Nanobody design against an ABM domain-containing protein

The target is an ABM domain-containing protein.

Target sequence: MLTVIATLSSENSDAERLLTELENLQQSSRQEVGCLRYELSVKNDAEQTTYLVSEQWASNEHFEAHKNAPHFKAFGDAVGAFITSTNIDVYKTIG

Starting nanobody: EVQLVESGGGLVQPGGSLRLSCAASGFSVDSWGMAWYRQAPGKGRELVAGIAKGGGIRYADSVKGRFTISRDNAKNTLYLQMNSLRPEDTAVYYCAAIDFDVNGPNLFTFYWGQGTLVTVSS

Predicted complex (target, then binder):
Amino acid sequence: MLTVIATLSSENSDAERLLTELENLQQSSRQEVGCLRYELSVKNDAEQTTYLVSEQWASNEHFEAHKNAPHFKAFGDAVGAFITSTNIDVYKTIG
Amino acid sequence: EVQLVESGGGLVQPGGSLRLSCAASGFSVDSWGMAWYRQAPGKGRELVAGIAKGGGIRYADSVKGRFTISRDNAKNTLYLQMNSLRPEDTAVYYCAAIDFDVNGPNLFTFYWGQGTLVTVSS
Repeated sequence: MLTVIATLSSENSDAERLLTELENLQQSSRQEVGCLRYELSVKNDAEQTTYLVSEQWASNEHFEAHKNAPHFKAFGDAVGAFITSTNIDVYKTIG
Repeated sequence: EVQLVESGGGLVQPGGSLRLSCAASGFSVDSWGMAWYRQAPGKGRELVAGIAKGGGIRYADSVKGRFTISRDNAKNTLYLQMNSLRPEDTAVYYCAAIDFDVNGPNLFTFYWGQGTLVTVSS
């Protein structure tokens, strides 16, 4: 099993648009074979909004399929122009 | 090699206009997200306008109605038409290209030009 932790940030004025796209991505990702968990969290500060995406995948192969899914590509194309920073970390799930 | 070269900055009076250009090489401007950012002295870099790969356009609230982003695919060039300029628009303006690479460590790779200075003062 894999645990994937991603953060995506935008200016506060773009936060609602980013959330809409993240909710669309979440809905489609939860339908994929091997998606065990796909949760959204938010942190706000004075200048930026950061979303945390907490994911769990049954295997490396399922996560690789997710990265190549049409809905993931559509997400990236939709938000790239207003994302200010991103980070993604992949962990082996141990408990 | 991805390169972005900005031009068109300069000194202009309040109420004036400028058109910034960003000549791109190493990729097609319609294949990636493209954006203009600006950085005033002592401040962080902020988004001014963006155009998504799918064509969606985004403006910062402070420039809506005054600035227009566009691209010319034949010239592989991104533009920013700036009208009704104000002293607060004074900044170094940067062209950015955003490549969405599903296999990259951070998914999005940002490429930046060197910037072009816009000074708005009487």

All structures and binding effects described here are computed predictions, not measurements.

Step 1. The mutation is Phe100→Gln, in the nanobody's CDR3 loop (numbering is sequential along each chain). The starting design has no reliably predicted binding position, so Phe100 has no contacts to assign. The variant is expected to be a weaker binder. Its placement is also uncertain, which leaves the decline unexplained.

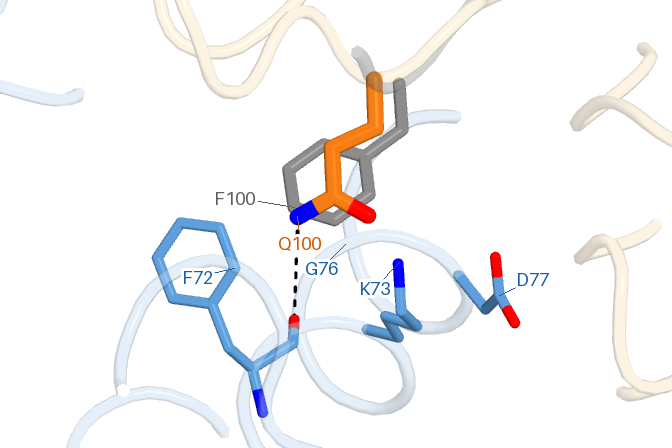
Phe100→Gln near target Phe72, Lys73, Gly76 and Asp77, with the old side chain gray, the new one orange and target residues blue. These views use one predicted model apiece and draw its polar contacts as dashes; a bond that most other predictions lack is treated as absent in the text.

Step 2. Ala52→Lys puts a long, positive side chain in CDR2, replacing a methyl group with no known partners. A weaker binder than the starting design is expected. The model again settles on no binding mode, so contacts offer no reason.

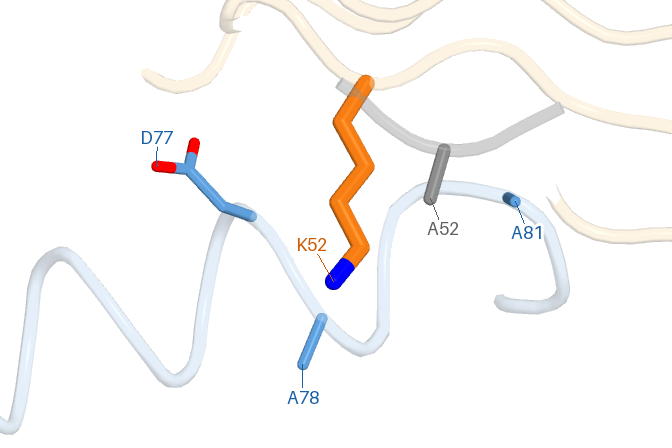
Ala52→Lys with target Asp77, Ala78 and Ala81.

Step 3. Leu107→Ile moves a side-chain branch closer to the CDR3 backbone, at a position whose contacts are undefined. This too is expected to be a weaker binder. The complex remains too uncertain to interpret, and the starting design stays the running best.

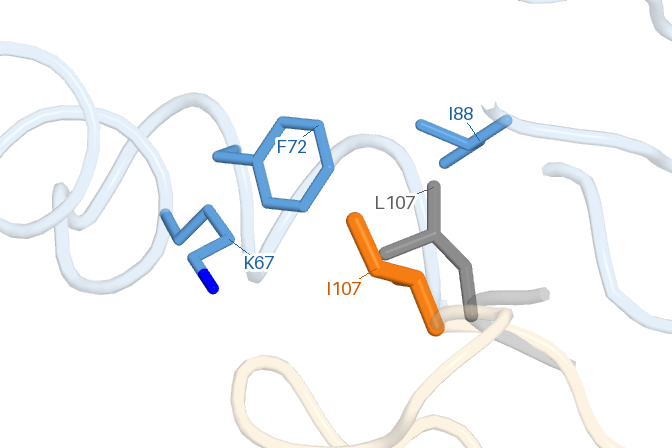
Leu107→Ile with target Lys67, Phe72 and Ile88.

Step 4. Gly54→Asn adds an amide side chain in CDR2, where glycine has no assignable contacts. The result is expected to be a much stronger binder and becomes the running best. The nanobody now docks in a defined way: Asn54 rests against the target's helical Asp77 and Ala78, and its backbone hydrogen-bonds to that of Asp77. The added packing and reduced flexibility may hold the loop against the helix.

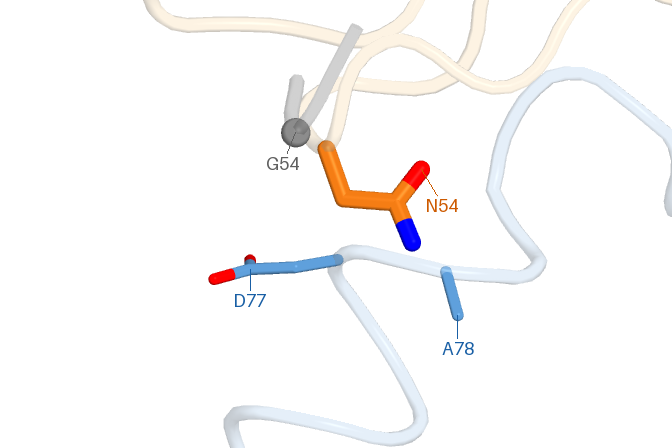
Gly54→Asn with target Asp77 and Ala78.

Step 5. Asn54→Ser shortens the residue lying against target Asp77 and Ala78. Compared with the running best, it is expected to be a much weaker binder. The defined binding mode disappears, suggesting that a small polar group cannot stand in for the amide. Asn54 stays.

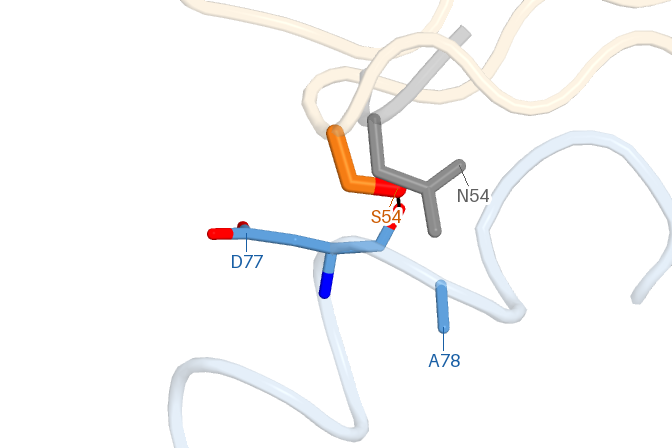
Asn54→Ser with target Asp77 and Ala78.

Step 6. Phe100→Tyr adds a hydroxyl to a ring that sits against Phe72, Lys73 and Gly76 of the target helix. The expectation is a much weaker binder. No dependable placement remains, perhaps because this site has no room for the hydroxyl or no partner to offset its burial.

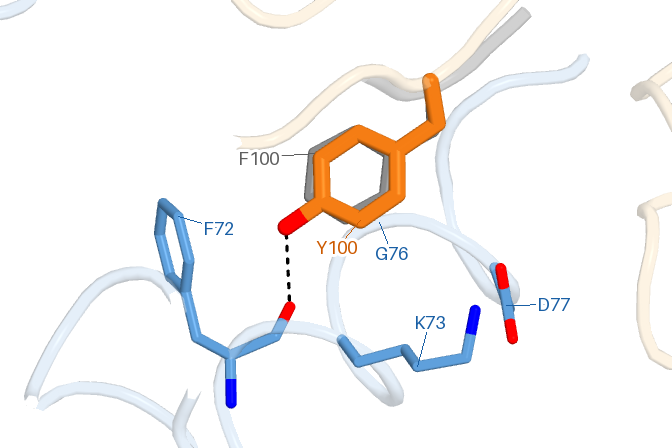
Phe100→Tyr with target Phe72, Lys73, Gly76 and Asp77.

Step 7. Leu107→Tyr introduces an aromatic ring where leucine contacts target Phe72 and Ile88. This variant is expected to be a stronger binder and is carried forward. Tyr107 keeps those partners and reaches target Lys67, while the nanobody's framework Leu47 gains contact with target Glu11. The longer ring probably covers more of the nonpolar surface between helix and strand.

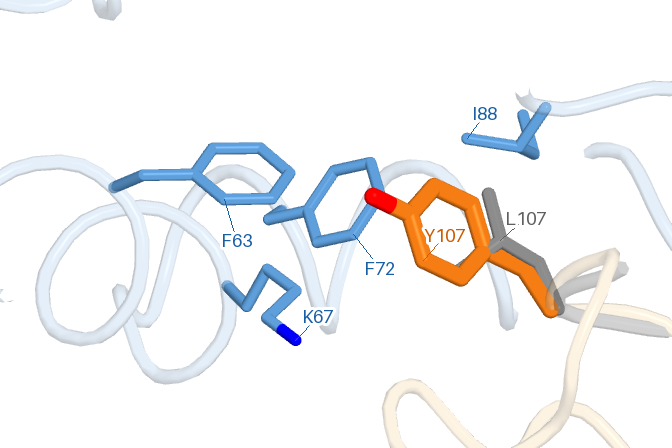
Leu107→Tyr with target Phe63, Lys67, Phe72 and Ile88.

Step 8. Asn54→Thr places a β-branched residue where asparagine touches target Asp77 and Ala78 and shares a backbone hydrogen bond with Asp77. A much weaker binder is expected. Thr54 still touches Asp77 but loses the hydrogen bond and the Ala78 contact. As that bond uses main-chain atoms, asparagine may help indirectly by favoring a suitable loop shape.

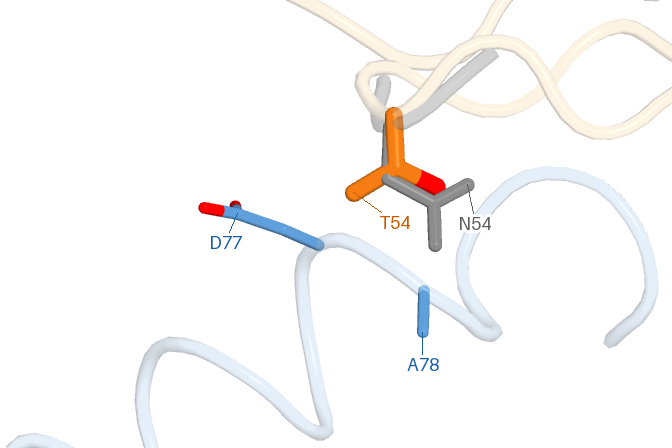
Asn54→Thr with target Asp77 and Ala78.

Step 9. Asn106→Leu swaps a CDR3 amide for a similarly sized hydrocarbon. Asn106 lies along the target strand at Thr86 and Asn87, hydrogen-bonding through its backbone to Thr86 and through its side chain to the backbone of target Ile88. The mutant is expected to be a much weaker binder. It cannot be placed reliably, plausibly because leucine's side chain offers the strand no hydrogen bond.

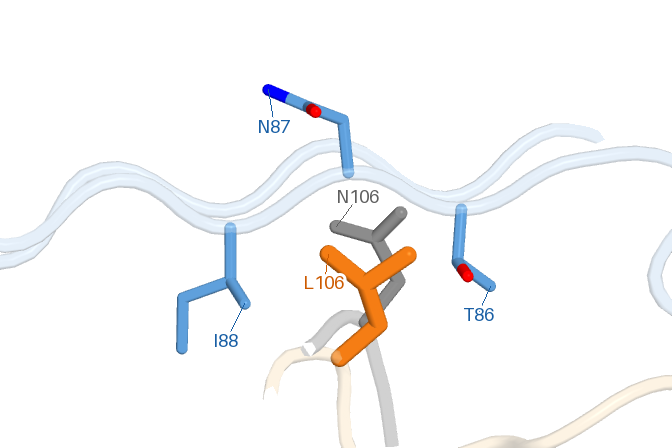
Asn106→Leu with target Thr86, Asn87 and Ile88.

Step 10. Gly56→Arg adds a large, charged side chain where CDR2 only grazes target Arg17 and Phe82. This is expected to make a much weaker binder. Arg56 finds no consistent partner, nanobody Asn54 loses its hydrogen bond and packing with target Asp77, and nanobody Leu47 leaves target Glu11. Crowding, or repulsion from Arg17, may displace the loop.

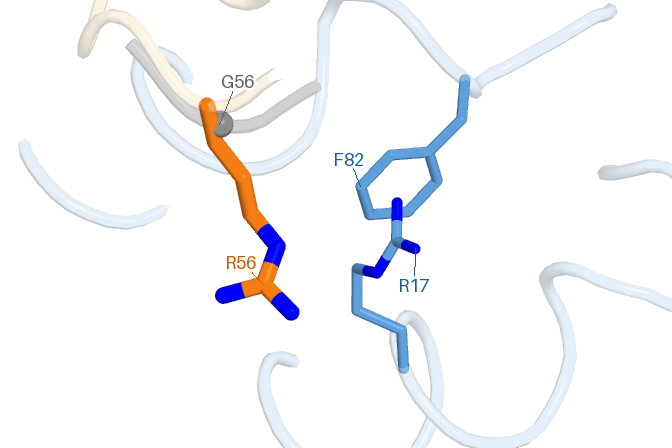
Gly56→Arg with target Arg17 and Phe82.

Step 11. Val102→Trp greatly enlarges a CDR3 residue that contacts target Lys67 and Phe72. The design is expected to be a much weaker binder. Its position on the target becomes uncertain, possibly because the indole ring cannot fit where valine sits.

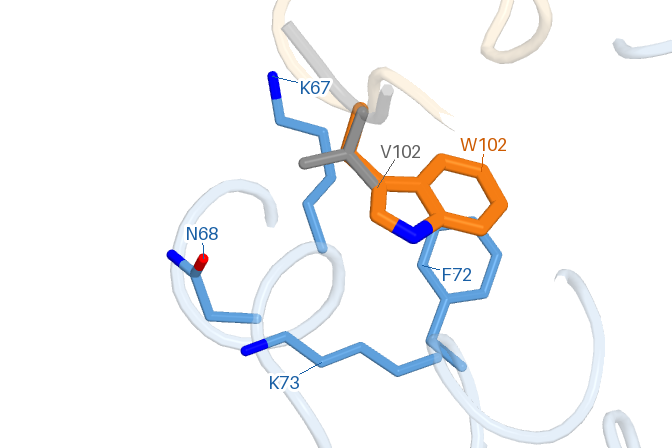
Val102→Trp with target Lys67, Asn68, Phe72 and Lys73.

Step 12. Lys53→Arg exchanges one positive CDR2 residue for another. Lys53 sits near the like-charged target Lys73 and engages target Asp77 through packing, a salt bridge and a backbone hydrogen bond. With arginine, the nanobody is expected to be a weaker binder. Arg53 keeps all these interactions, so local contacts do not explain the decline, although nanobody Leu47 loses touch with target Glu11.

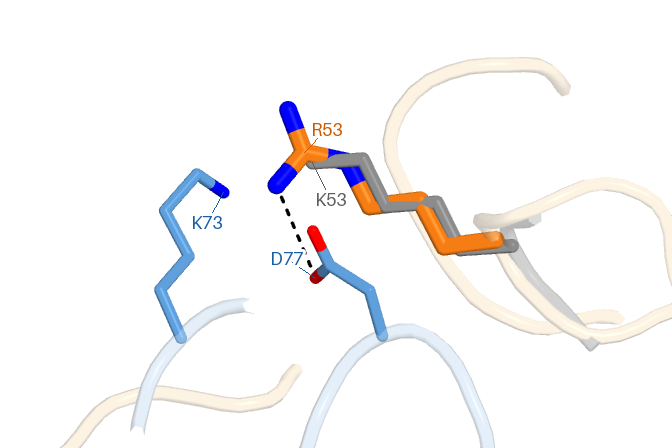
Lys53→Arg with target Lys73 and Asp77.

Step 13. Phe110→Trp enlarges a CDR3 ring that rests on target Thr84. A stronger binder is expected, and Trp110 joins Asn54 and Tyr107 in the running best. The indole spreads across target Ile83, Thr84 and Ser85. Its broader face probably covers the start of the strand more fully.

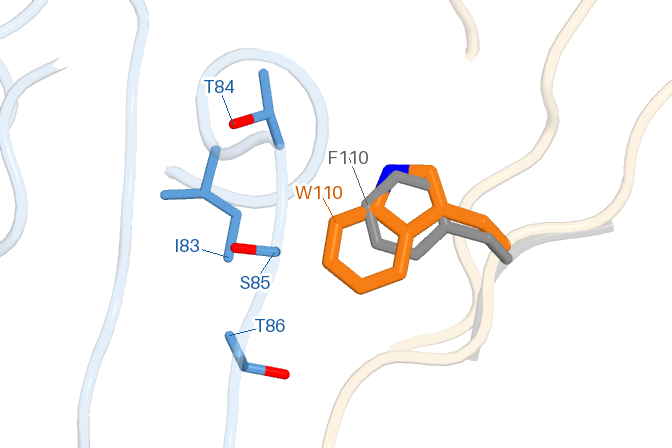
Phe110→Trp with target Ile83, Thr84, Ser85 and Thr86.

Step 14. Val102→Leu lengthens the side chain that meets target Lys67 and Phe72. The variant is expected to be a weaker binder than the running best. Leu102 has the same partners, so the contacts give no clear cause, but together with tryptophan it suggests that space is limited here.

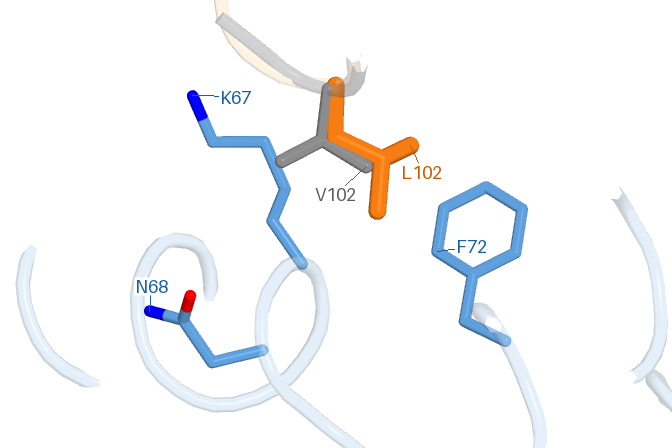
Val102→Leu with target Lys67, Asn68 and Phe72.

Step 15. Val102→Pro sets a rigid ring at the same spot against target Lys67 and Phe72. It is expected to be about as strong a binder, and the running best keeps valine. Proline preserves the contacts, which fits a site that prefers compact, nonpolar residues.

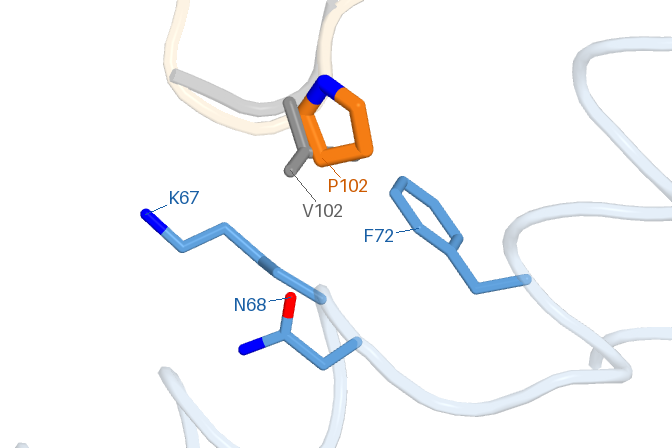
Val102→Pro with target Lys67, Asn68 and Phe72.

Step 16. Tyr107→Gly removes the side chain touching target Lys67, Phe72 and Ile88. What remains is expected to be a much weaker binder. No clear binding mode survives, probably because the packing between helix and strand is gone and CDR3 is more flexible.

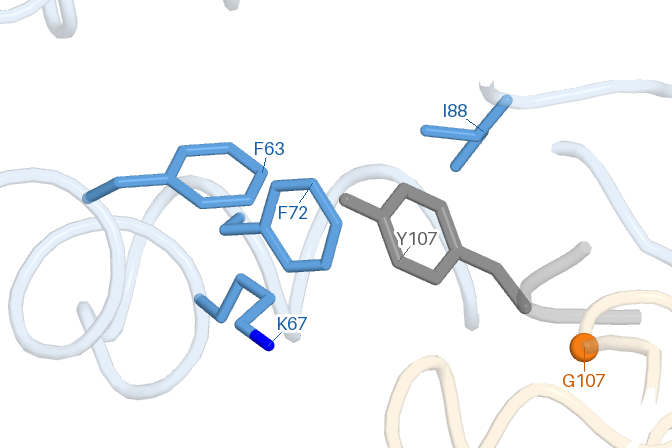
Tyr107→Gly with target Phe63, Lys67, Phe72 and Ile88.

Step 17. Asn106→Glu brings a longer, negative side chain to the position that contacts target Thr86 and Asn87 and hydrogen-bonds with Thr86 and Ile88. The expected result is a much weaker binder. Glu106 keeps the hydrogen bonds and the Asn87 contact but no longer packs against Thr86. Hydrogen bonding alone thus seems insufficient, and the extra length or charge may spoil the close fit.

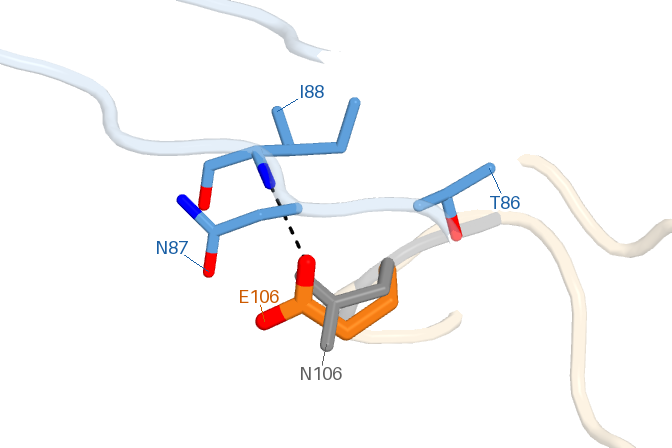
Asn106→Glu with target Thr86, Asn87 and Ile88.

Step 18. Gly50→Arg replaces a CDR2 glycine in faint contact with target Ala81. This design is expected to be a much weaker binder. Arg50 forms a salt bridge with target Asp14, and lies against target Ala81 and Phe82 while hydrogen-bonding to their backbone. However, the nanobody's Leu47 and Ala52 lose target Phe82 and Ala78 respectively, and its Lys53 loses the backbone bond to target Asp77. The arginine appears to make its own contacts by prying its neighbors away.

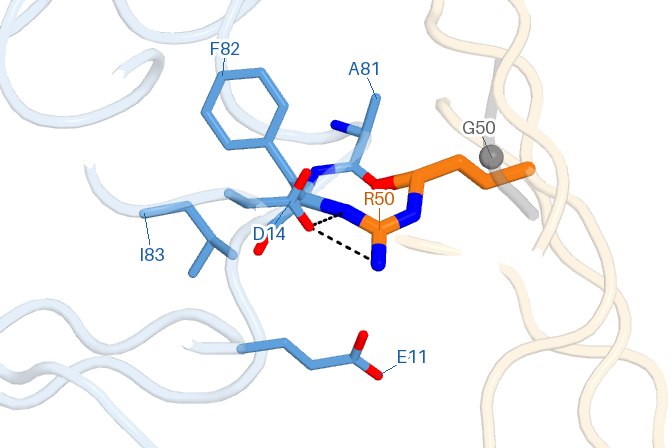
Gly50→Arg with target Glu11, Asp14, Ala81, Phe82 and Ile83.

Step 19. Phe100→Asn substitutes a small amide for the ring on target Phe72, Lys73 and Gly76. It is expected to be a much weaker binder. Asn100 hydrogen-bonds to target Asp77 and the Lys73 backbone but keeps packing only with Gly76. The polar bonds apparently do not repay the loss of nonpolar surface.

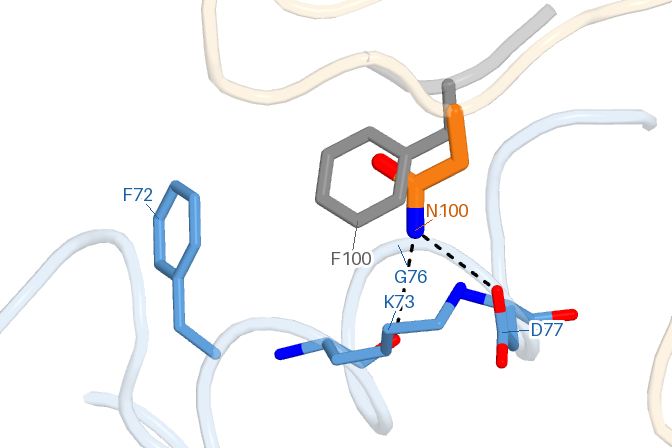
Phe100→Asn with target Phe72, Lys73, Gly76 and Asp77.

The overall best is the design from step 13, carrying Gly54→Asn, Leu107→Tyr and Phe110→Trp. It is expected to be a much stronger binder than the starting nanobody, and its interface is predicted with confidence.

Final nanobody: EVQLVESGGGLVQPGGSLRLSCAASGFSVDSWGMAWYRQAPGKGRELVAGIAKNGGIRYADSVKGRFTISRDNAKNTLYLQMNSLRPEDTAVYYCAAIDFDVNGPNYFTWYWGQGTLVTVSS

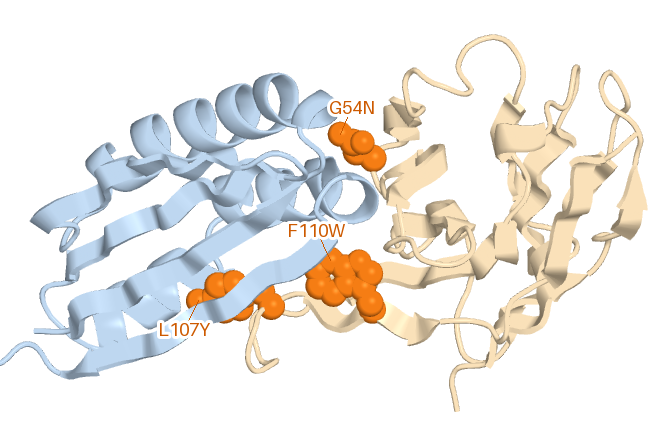
The whole final complex, with the target pale blue, the nanobody pale orange and side chains that differ from the start as orange spheres.

The predictions favor a binder whose CDR3 lays nonpolar and aromatic side chains across the target's Phe72 helix and the neighboring strand. Nanobody Phe100, Val102 and Tyr107 converge on target Phe72. Position 100 does best with a plain phenyl ring, 102 with compact valine or proline, and 107 with the reach of tyrosine. Along the strand, the favored residues are a short, neutral amide at 106 and a broad indole at 110. Nanobody Ile98 and Phe108 add packing around target Gly80, though neither is varied here.

In CDR2, the predictions favor Lys53 and Asn54, whose backbones bond to target Asp77, and glycine over arginine at 50 and 56. The untested nanobody residues Arg58 and Leu47 extend the interface, the former through a salt bridge to target Asp14 and the latter against target Glu11 and Phe82. The changes to avoid are added bulk at 102, polar groups at 100, serine or threonine at 54, arginine at 53, leucine or glutamate at 106, and loss of the side chain at 107. New hydrogen bonds and salt bridges are not predicted to help when they cost existing packing.